# Mutating a minibinder against a *Wielerella bovis* glutaredoxin family protein

The target is a glutaredoxin family protein from *Wielerella bovis*, and the starting design is a 94-residue minibinder with three helices and a C-terminal tail. All structures here are computer models, and every effect on binding is predicted from them rather than measured.

Target sequence: MKKSSIMLFISLAMFACSSEVSYKTEDVQALAQSVKAHEITLYGTADCIYCTQAKQWLNQNQFAFTDCDINNNAQCAAQFKHHQGYGTPLIVIQRHGKQHIMRNGFDSDEFLLALQSGK

Starting design: DDDLIERYYEITLMLLIEKLLKAGVSAFSIYLLAEKYYEMVIDIIEREIDDEEEAEELKRRIRRRHKKIMKDLLEYVRRRRRRRGGFHKFRLNQ

Computed backbone of the complex, before any changes:
């Protein structure tokens, strides 16, 4: 009975969860409060509209990050090449002993998921 | 049967994720929902299995499957990203 009941309860849990589908602003804000600037590095250039858009999103959601201009900082340029960058923005997330590299621009879903990786 | 329960969890979570992705729900919203579902299933196991060692082993199996599925979700989001734009590709000999 107990193990049969477990599968029934799991089915009920799945049904209950399927009716709740959105994250809230406070979930993102709570995550942002847990992140340190050194854990997020954005490599970009001053004339990069997608870099500007990514930074705007980060600032609006109160995420700390390190802004690394690859045209005006030799160390940033070297790091960008080390991460095999081939365009901007390139975002490196270093959290929970793991590194996640977004080489194809900024996406908020990928960013938020990557911040949880390694927990 | 721990294998059956573990498999059922995996299948139900994968179906939930697939349904929500097709409905256009954000991947982060799906992640948060999957975490809630995981916690509910862990709670069910703790309440319904009397043998402490058996319960801990099943929870370990569920956690392993959950982590794999969440990793697969991140990789799915990463792969679809390559086709959406929002990126300035440099020439190779910069």
């Amino acid at each position: 009975m107990k193990k049969s009941s477990i599968m029934l309860f799991i089915s009920l849990a799945m049904f209950a969860c399927s009716s709740e589908v959105s994250y809230k602003t406070e979930d993102v804000q709570a995550l942002a409060q847990s992140v340190k600037a050194h854990e997020i590095t954005l490599y970009g250039t001053a004339d990069c509209i997608y870099c500007t858009q990514a930074k705007q999103w980060l600032n609006q959601n109160q995420f700390a990050f390190t802004d690394c201009d690859i045209n005006n900082n030799a160390q940033c340029a070297a790091q960008f090449k080390h991460h095999q960058g081939y365009g901007t923005p390139l975002i490196v997330i270093q959290r929970h002993g793991k590194q996640h590299i977004m080489r194809n621009g900024f996406d908020s879903d990928e960013f938020l998921l990557a911040l949880q990786s390694g927990k | 049967d721990d294998d059956l329960i573990e498999r059922y969890y995996e299948i139900t979570l994968m179906l939930l994720i697939e349904k929500l992705l097709k409905a256009g729900v954000s991947a982060f919203s799906i992640y948060l929902l999957a975490e809630k579902y995981y916690e509910m299933v862990i709670d069910i196991i703790e309440r319904e299995i009397d043998d402490e060692e058996e319960a801990e082993e099943l929870k370990r199996r569920i956690r392993r499957r959950h982590k794999k599925i969440m990793k697969d979700l991140l990789e799915y989001v990463r792969r679809r990203r390559r086709r959406r734009g929002g990126f300035h590709k440099f020439r190779l000999n910069q």

Binder helices 1 and 2 lie along the target's largely hydrophobic N-terminal helix. The start of helix 2 meets target Tyr23, Leu31 and Asp109, while helix 3 crosses target Glu110 and Leu113. The tail runs along the target loop from Tyr86 to Thr88.

Each variant is compared with the parent sequence, the best design up to that point. Mutations are always in the binder, and target residues are labelled as such.

## 1. Asp2 to Gln, Phe90 to Met

Asp2 grazes target Lys3, while Phe90, in the tail, packs against target Ile70, Phe80 and Tyr86 to Thr88. Predicted binding is essentially unchanged. Gln2 has no steady partner, but Met90 keeps most of the packing and the backbone hydrogen bond to target Tyr86, suggesting that a flexible hydrophobic chain can replace the ring.

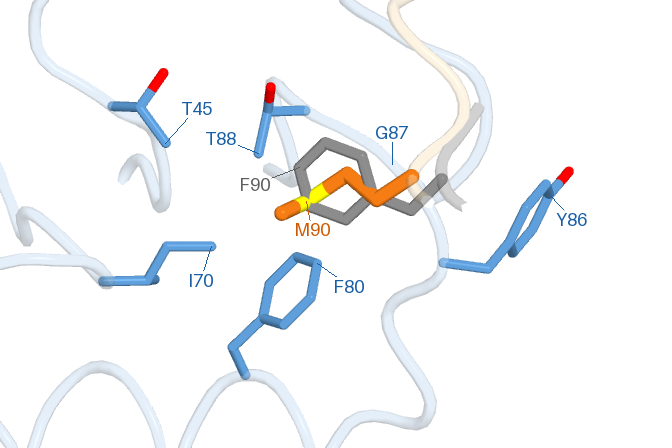
Phe90 to Met near target Ile70, Phe80 and Tyr86, with the old side chain gray, the new one orange and target residues blue. Each close-up shows one of several predicted models, with close polar atoms joined by dashes; the text counts only contacts that most of the models share.

## 2. Lys36 to Glu, Glu54 to Lys, Leu73 to Val

Lys36 in helix 2 forms a salt bridge with target Glu20. In helix 3, Glu54 pairs with target Lys3 and Leu73 rests on target Leu113. The combination is predicted to weaken binding.

Glu36 touches target Cys17 but brings negative charge close to target Glu20, and the other new residues lose contact. Binder Ser29 also loses its hydrogen bond to the target Tyr23 backbone. Repulsion and lost packing are both plausible causes.

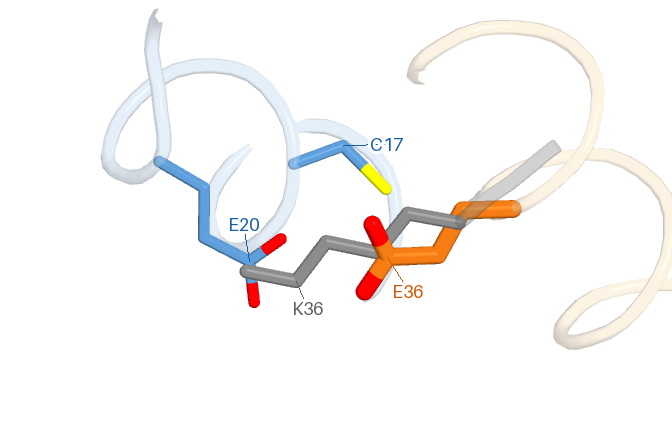
Lys36 to Glu beside target Cys17 and Glu20.

## 3. Glu54 to Arg, Phe87 to Met

Glu54's salt bridge to target Lys3 is again involved, along with Phe87, which lies across target Tyr86 to Thr88 and Arg103 to Gly105. The variant ranks about level with the parent sequence. Arg54 finds no partner, while Met87 still touches both target loops, perhaps enough to stand in for phenylalanine.

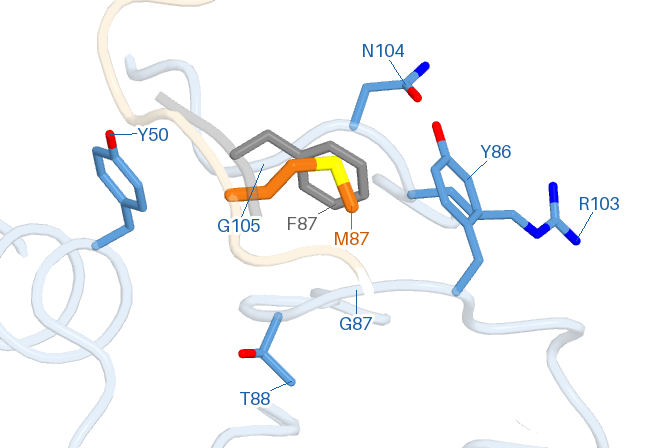
Phe87 to Met among target Tyr86, Gly87, Arg103 and Asn104.

## 4. Lys67 to Phe

Lys67 in helix 3 only brushes the target's last residue, Lys119. The mutation makes little predicted difference. Phe67 has no lasting contact, so the ring probably has nothing to bury itself against.

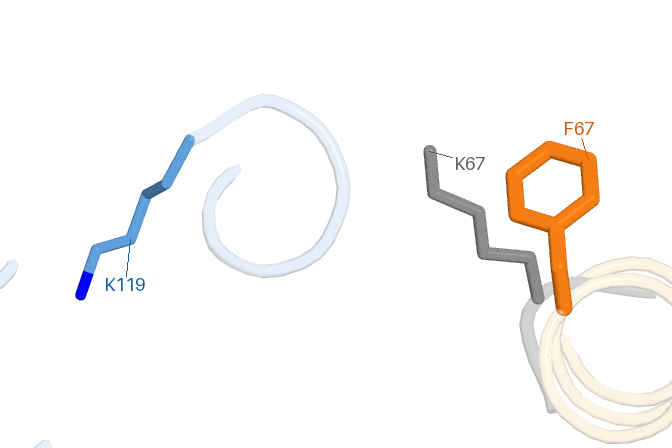
Lys67 to Phe near target Lys119.

## 5. Leu32 to Gln, Phe87 to Val

Leu32 in helix 2 sits against target Tyr23 and Asp27, and Phe87 spans the two target loops. This variant is a poorer predicted binder.

Gln32 keeps only target Asp27, and Val87 covers less of the loops. Binder Phe28 and Ser29 also lose their contacts with target Tyr23. A polar residue at 32 may loosen that patch, though the valine could contribute too.

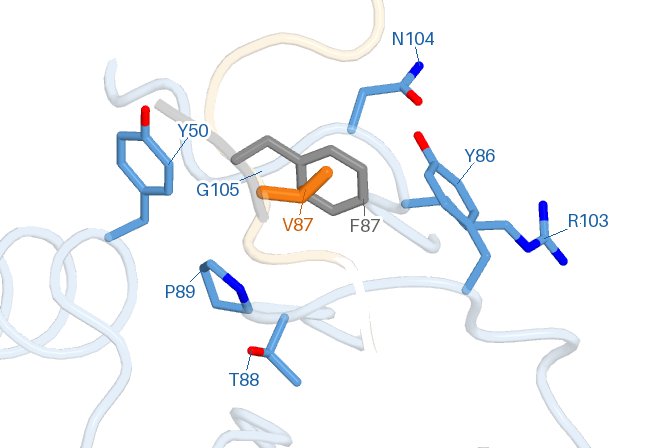
Phe87 to Val near target Tyr86, Thr88 and Asn104.

## 6. Lys19 to Leu, Lys36 to Val

Lys19 in helix 1 has no steady target contact, whereas Lys36 pairs with target Glu20. The ranking hardly moves. Leu19 remains unengaged and Val36 just reaches target Cys17. The salt bridge thus looks dispensable, and removing it may be milder than placing a like charge there.

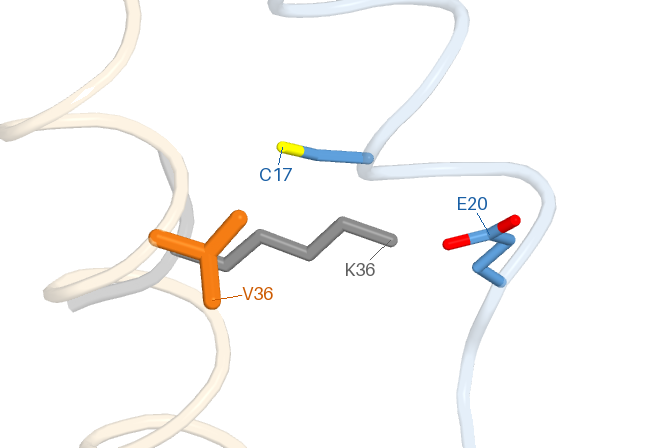
Lys36 to Val beside target Cys17 and Glu20.

## 7. Glu54 to Asn

This mutation alone replaces the acidic partner of target Lys3. Predicted binding stays about the same. Asn54 makes no steady contact, so this salt bridge appears to add little, as is common for charge pairs exposed to water.

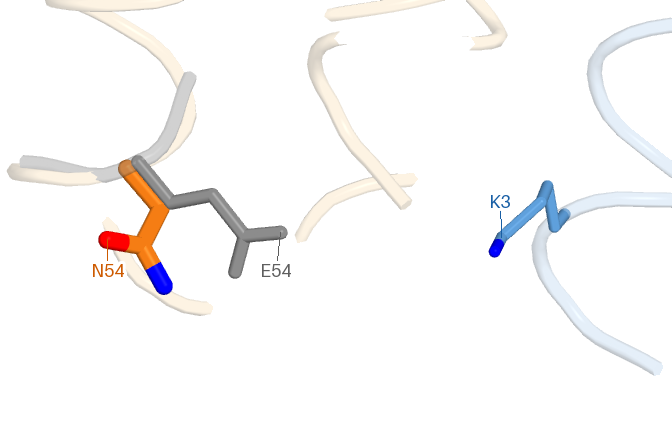
Glu54 to Asn near target Lys3.

## 8. Leu33 to Ile

Leu33 in helix 2 packs against target Cys17 and Glu20. The swap is predicted to strengthen binding, and it enters the parent sequence.

Ile33 touches the same residues, but binder Leu16 gains target Met14 and Cys17, and binder Lys19 reaches target Ser18. Branching nearer the backbone may let helix 1 settle closer to the target helix.

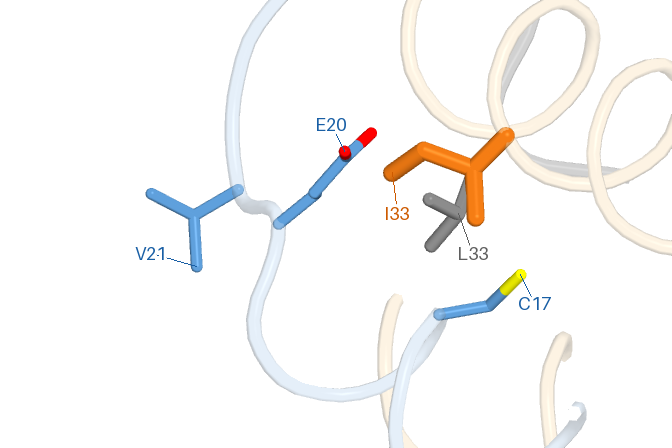
Leu33 to Ile beside target Cys17, Glu20 and Val21.

## 9. Lys89 to Gly

Lys89 in the tail leans on target Tyr86. The variant ranks much like the parent sequence. Gly89 loses that contact and its neighbours shed a little packing, which suggests the lysine side chain contributes little.

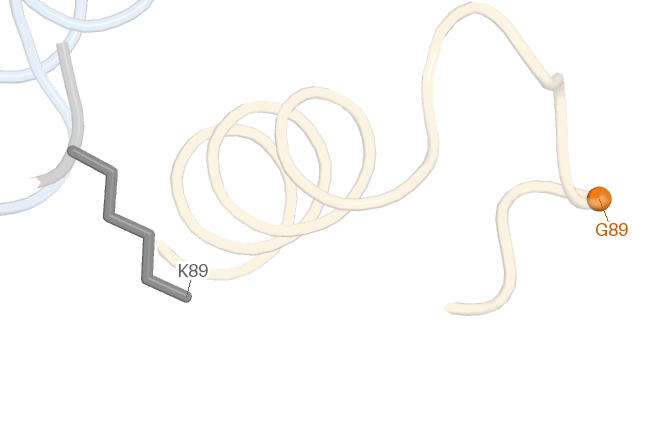
Lys89 to Gly, with the old binder laid onto the new pose and no target residue close enough to draw.

## 10. Ser26 to Leu, Leu32 to Met, Met40 to Phe

Ser26, just before helix 2, skims target Tyr23 and Asp109. Leu32 packs on target Tyr23 and Asp27, and Met40 on target Ala13. Together the mutations are predicted to weaken binding greatly.

Leu26 lies against target Asp109, Met32 trades target Tyr23 for Gln116, and Phe40 adds target Cys17. Binder Ser29 loses both target Ser22 and its hydrogen bond to target Tyr23. Added bulk may displace helix 2, but no single mutation can be blamed.

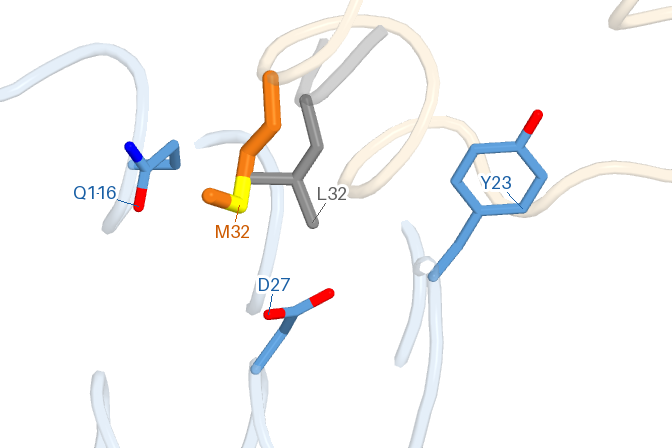
Leu32 to Met among target Tyr23, Asp27 and Gln116.

## 11. Ile33 to Ala

Ile33 contacts target Cys17 and Glu20. Trimming it leaves predicted binding roughly unchanged, and isoleucine stays. Ala33 touches target Val21 instead, as does binder Leu20. Isoleucine's advantage over leucine therefore seems more a matter of fit than of hydrophobic bulk.

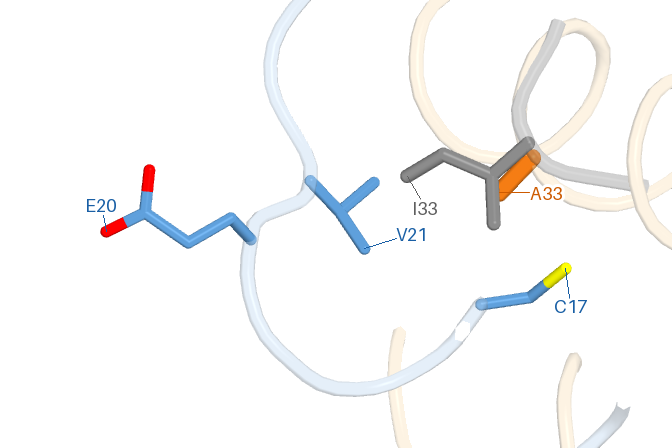
Ile33 to Ala beside target Cys17, Glu20 and Val21.

## 12. Ala27 to Ser, Phe28 to Leu, Ser29 to Gln

These residues begin helix 2. The backbones of Ala27 and Phe28 hydrogen-bond to target Asp109, and the Phe28 ring nestles among target Tyr23, Val28, Leu31 and Leu112. Ser29 bonds to the target Tyr23 backbone. The variant ranks far lower.

The model cannot place this binder with confidence, so no new contacts can be read. Shrinking the ring while enlarging its neighbours may spoil a close fit.

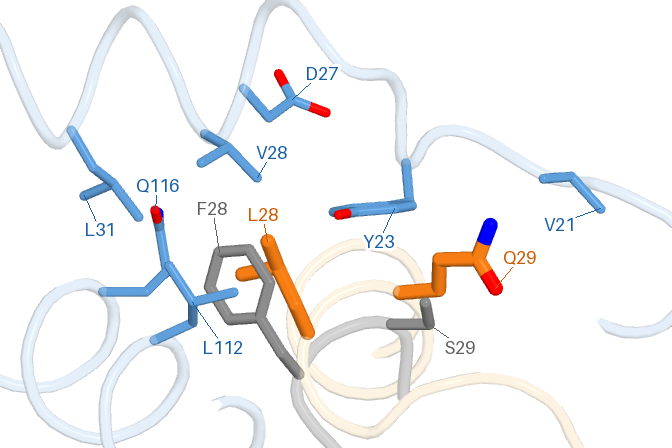
Phe28 to Leu and Ser29 to Gln near target Tyr23, Val28, Leu31 and Leu112.

## 13. Ile49 to Leu

Ile49, in the loop after helix 2, touches target Ile6. The predicted effect is negligible. Leu49 keeps that contact and adds target Lys3, so either hydrophobic shape seems to serve.

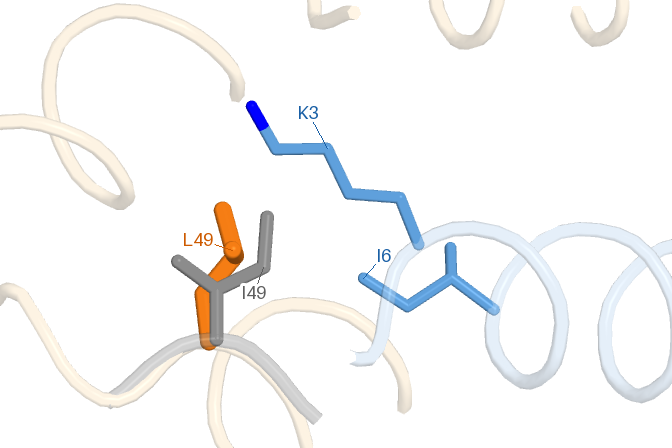
Ile49 to Leu beside target Lys3 and Ile6.

## 14. Phe28 to His, Arg80 to Val

Phe28 fills the hydrophobic patch around target Leu31, and Arg80 in helix 3 forms a salt bridge with target Asp109. The result is a much poorer predicted binder.

His28 keeps target Asp109 and Leu112 and hydrogen-bonds to target Gln116, but leaves target Tyr23, Val28 and Leu31. Binder Ser29 loses its hydrogen bond again. Val80 makes no steady contact, though binder Arg81 takes over the salt bridge. The smaller, polar ring is the likelier cause, but it is not tested alone.

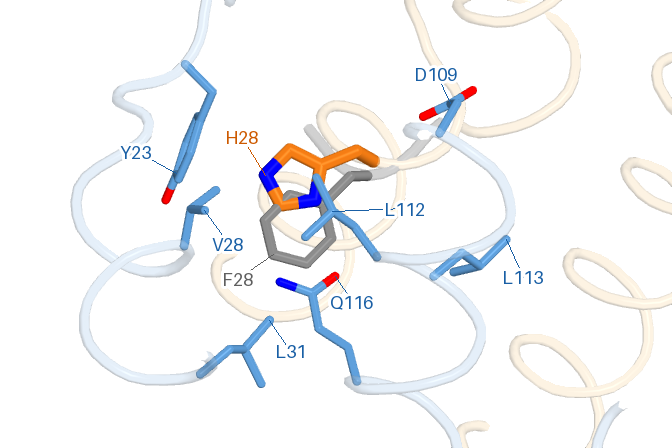
Phe28 to His among target Tyr23, Leu31, Leu112 and Gln116.

## 15. His88 to Arg

His88 pairs backbone to backbone with target Thr88. The variant ranks about the same. Arg88 preserves this bond and adds a salt bridge to target Asp47, whose benefit may be offset by the cost of shedding water.

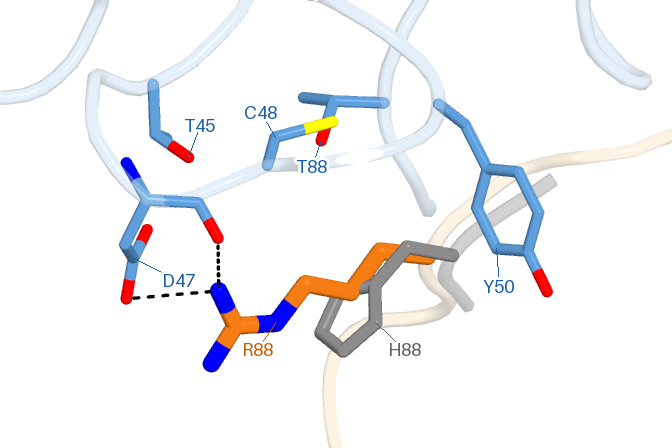
His88 to Arg near target Asp47 and Thr88.

## 16. Lys89 to Ile

Lys89, which rests on target Tyr86, now becomes a branched hydrophobic residue. Predicted binding shows no clear change. Ile89 only grazes target Tyr86 and Gly87, consistent with a position largely indifferent to its side chain.

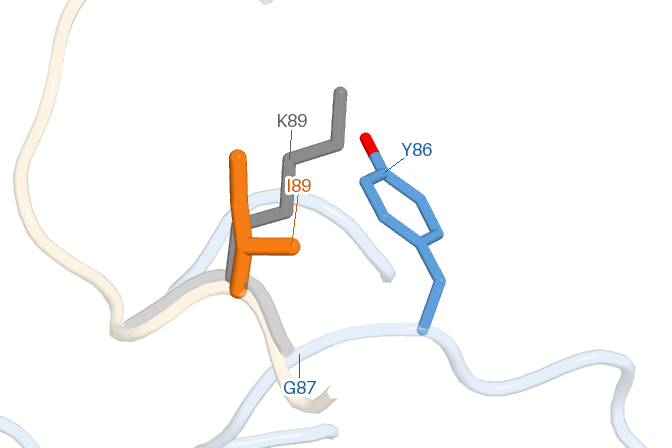
Lys89 to Ile near target Tyr86 and Gly87.

## 17. Ile44 to His, Phe87 to Glu, Asn93 to Leu

Ile44 in helix 2 packs on target Ile6, Phe9 and Ile10. Phe87 covers the two target loops, and Asn93 has no steady contact. The variant is a better predicted binder, and all three mutations are carried forward.

His44 keeps target Ile6 and Phe9 and hydrogen-bonds to target Ser5. Glu87 leaves the loops to bond with target Ser108. Leu93 packs on target Phe80 and Tyr86 and pairs with the latter's backbone, as binder Phe90 did before, while binder Arg91 replaces His88 against target Thr88. The tail appears to slide by three residues, which may seat it better, although the mutations' shares cannot be separated.

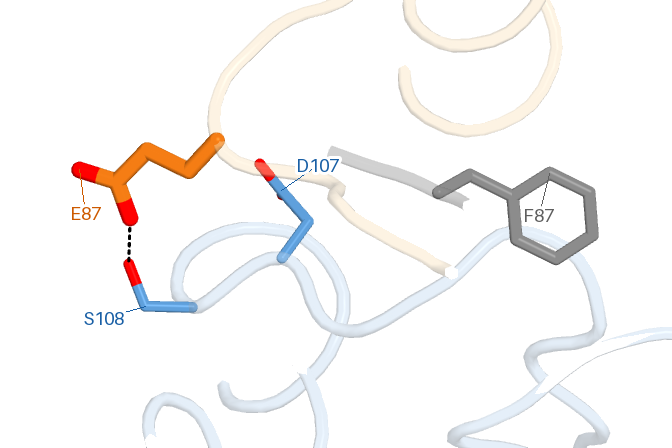
Phe87 to Glu near target Asp107 and Ser108, with the old binder laid onto the new pose.

## 18. Glu48 to Lys, Arg91 to Lys

Glu48 in helix 2 touches target Ile6. Arg91 makes a salt bridge and a hydrogen bond with target Asp47, and pairs with the target Thr88 backbone. The variant ranks level with the parent sequence. Lys48 skims the target's N-terminal end, while Lys91 keeps the salt bridge and backbone pairing, probably making it a near equivalent.

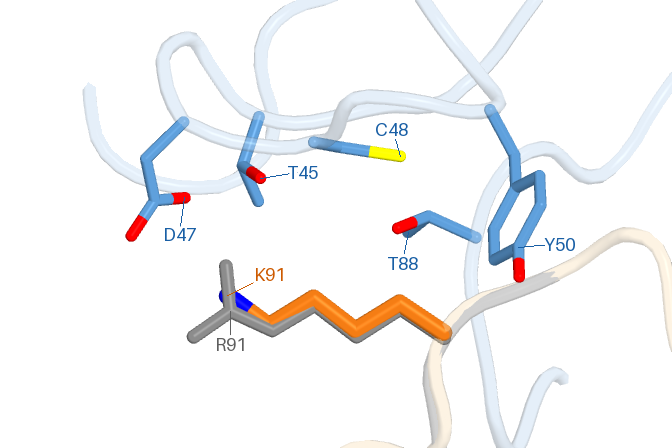
Arg91 to Lys near target Asp47 and Thr88.

## 19. Arg78 to Ser, Arg91 to Gln

Arg78 in helix 3 packs on target His100, bonds to the target Ile101 backbone and forms a salt bridge with target Glu110. Arg91 engages target Asp47 and Thr88. The variant ranks higher, and both mutations are kept.

Ser78 hydrogen-bonds to target Glu110. Gln91 packs on target Cys48 and retains the backbone pairing. Both salt bridges disappear, as does that of binder Arg80, so the contacts do not readily explain the gain. Shorter, neutral side chains may cost less to hold in place.

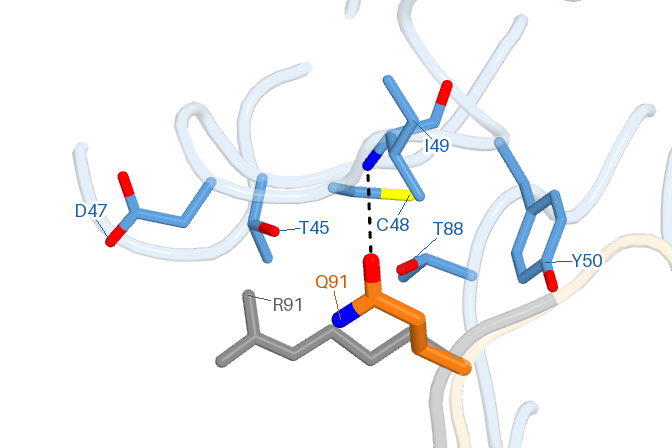
Arg91 to Gln near target Asp47, Cys48 and Thr88.

## The resulting design

Variant 19 is the best overall, ranking far higher than the start with a confidently modelled interface. It carries Leu33 to Ile, Ile44 to His, Arg78 to Ser, Phe87 to Glu, Arg91 to Gln and Asn93 to Leu.

Final sequence: DDDLIERYYEITLMLLIEKLLKAGVSAFSIYLIAEKYYEMVIDHIEREIDDEEEAEELKRRIRRRHKKIMKDLLEYVSRRRRRRGGEHKFQLLQ

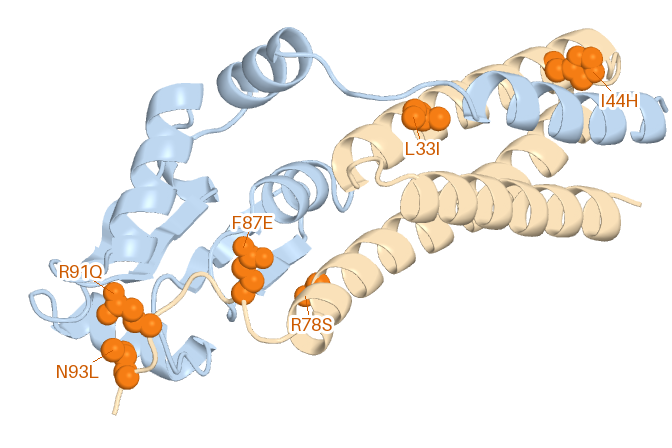
The final complex, with the target pale blue, the binder pale orange and side chains that differ from the start as orange spheres.

## What this target wants from a binder

The predictions favor preserving the start of binder helix 2: a large nonpolar ring at 28, a small hydrogen-bonding serine at 29, leucine at 32 and backbone bonds to target Asp109. Every lower-ranking variant loses the bond between binder Ser29 and target Tyr23 or has no reliable pose, although each combines several mutations.

Along the target's N-terminal helix, the models favor nonpolar packing from binder Tyr8, Leu16 and Tyr37, with isoleucine over leucine at 33 and room for histidine at 44. Hydrophobic residues at binder 73, 74 and 77 cover target Leu113. The favored tail pairs its backbone with target Tyr86 and Thr88 and offers hydrophobic side chains at 90 and 93.

Individual salt bridges appear to matter less, and neutral polar residues suit binder positions 78 and 91 when changed together. The predictions argue, tentatively, against an acid facing target Glu20, extra bulk crowding helix 2, and more polar residues at binder positions 28 and 32.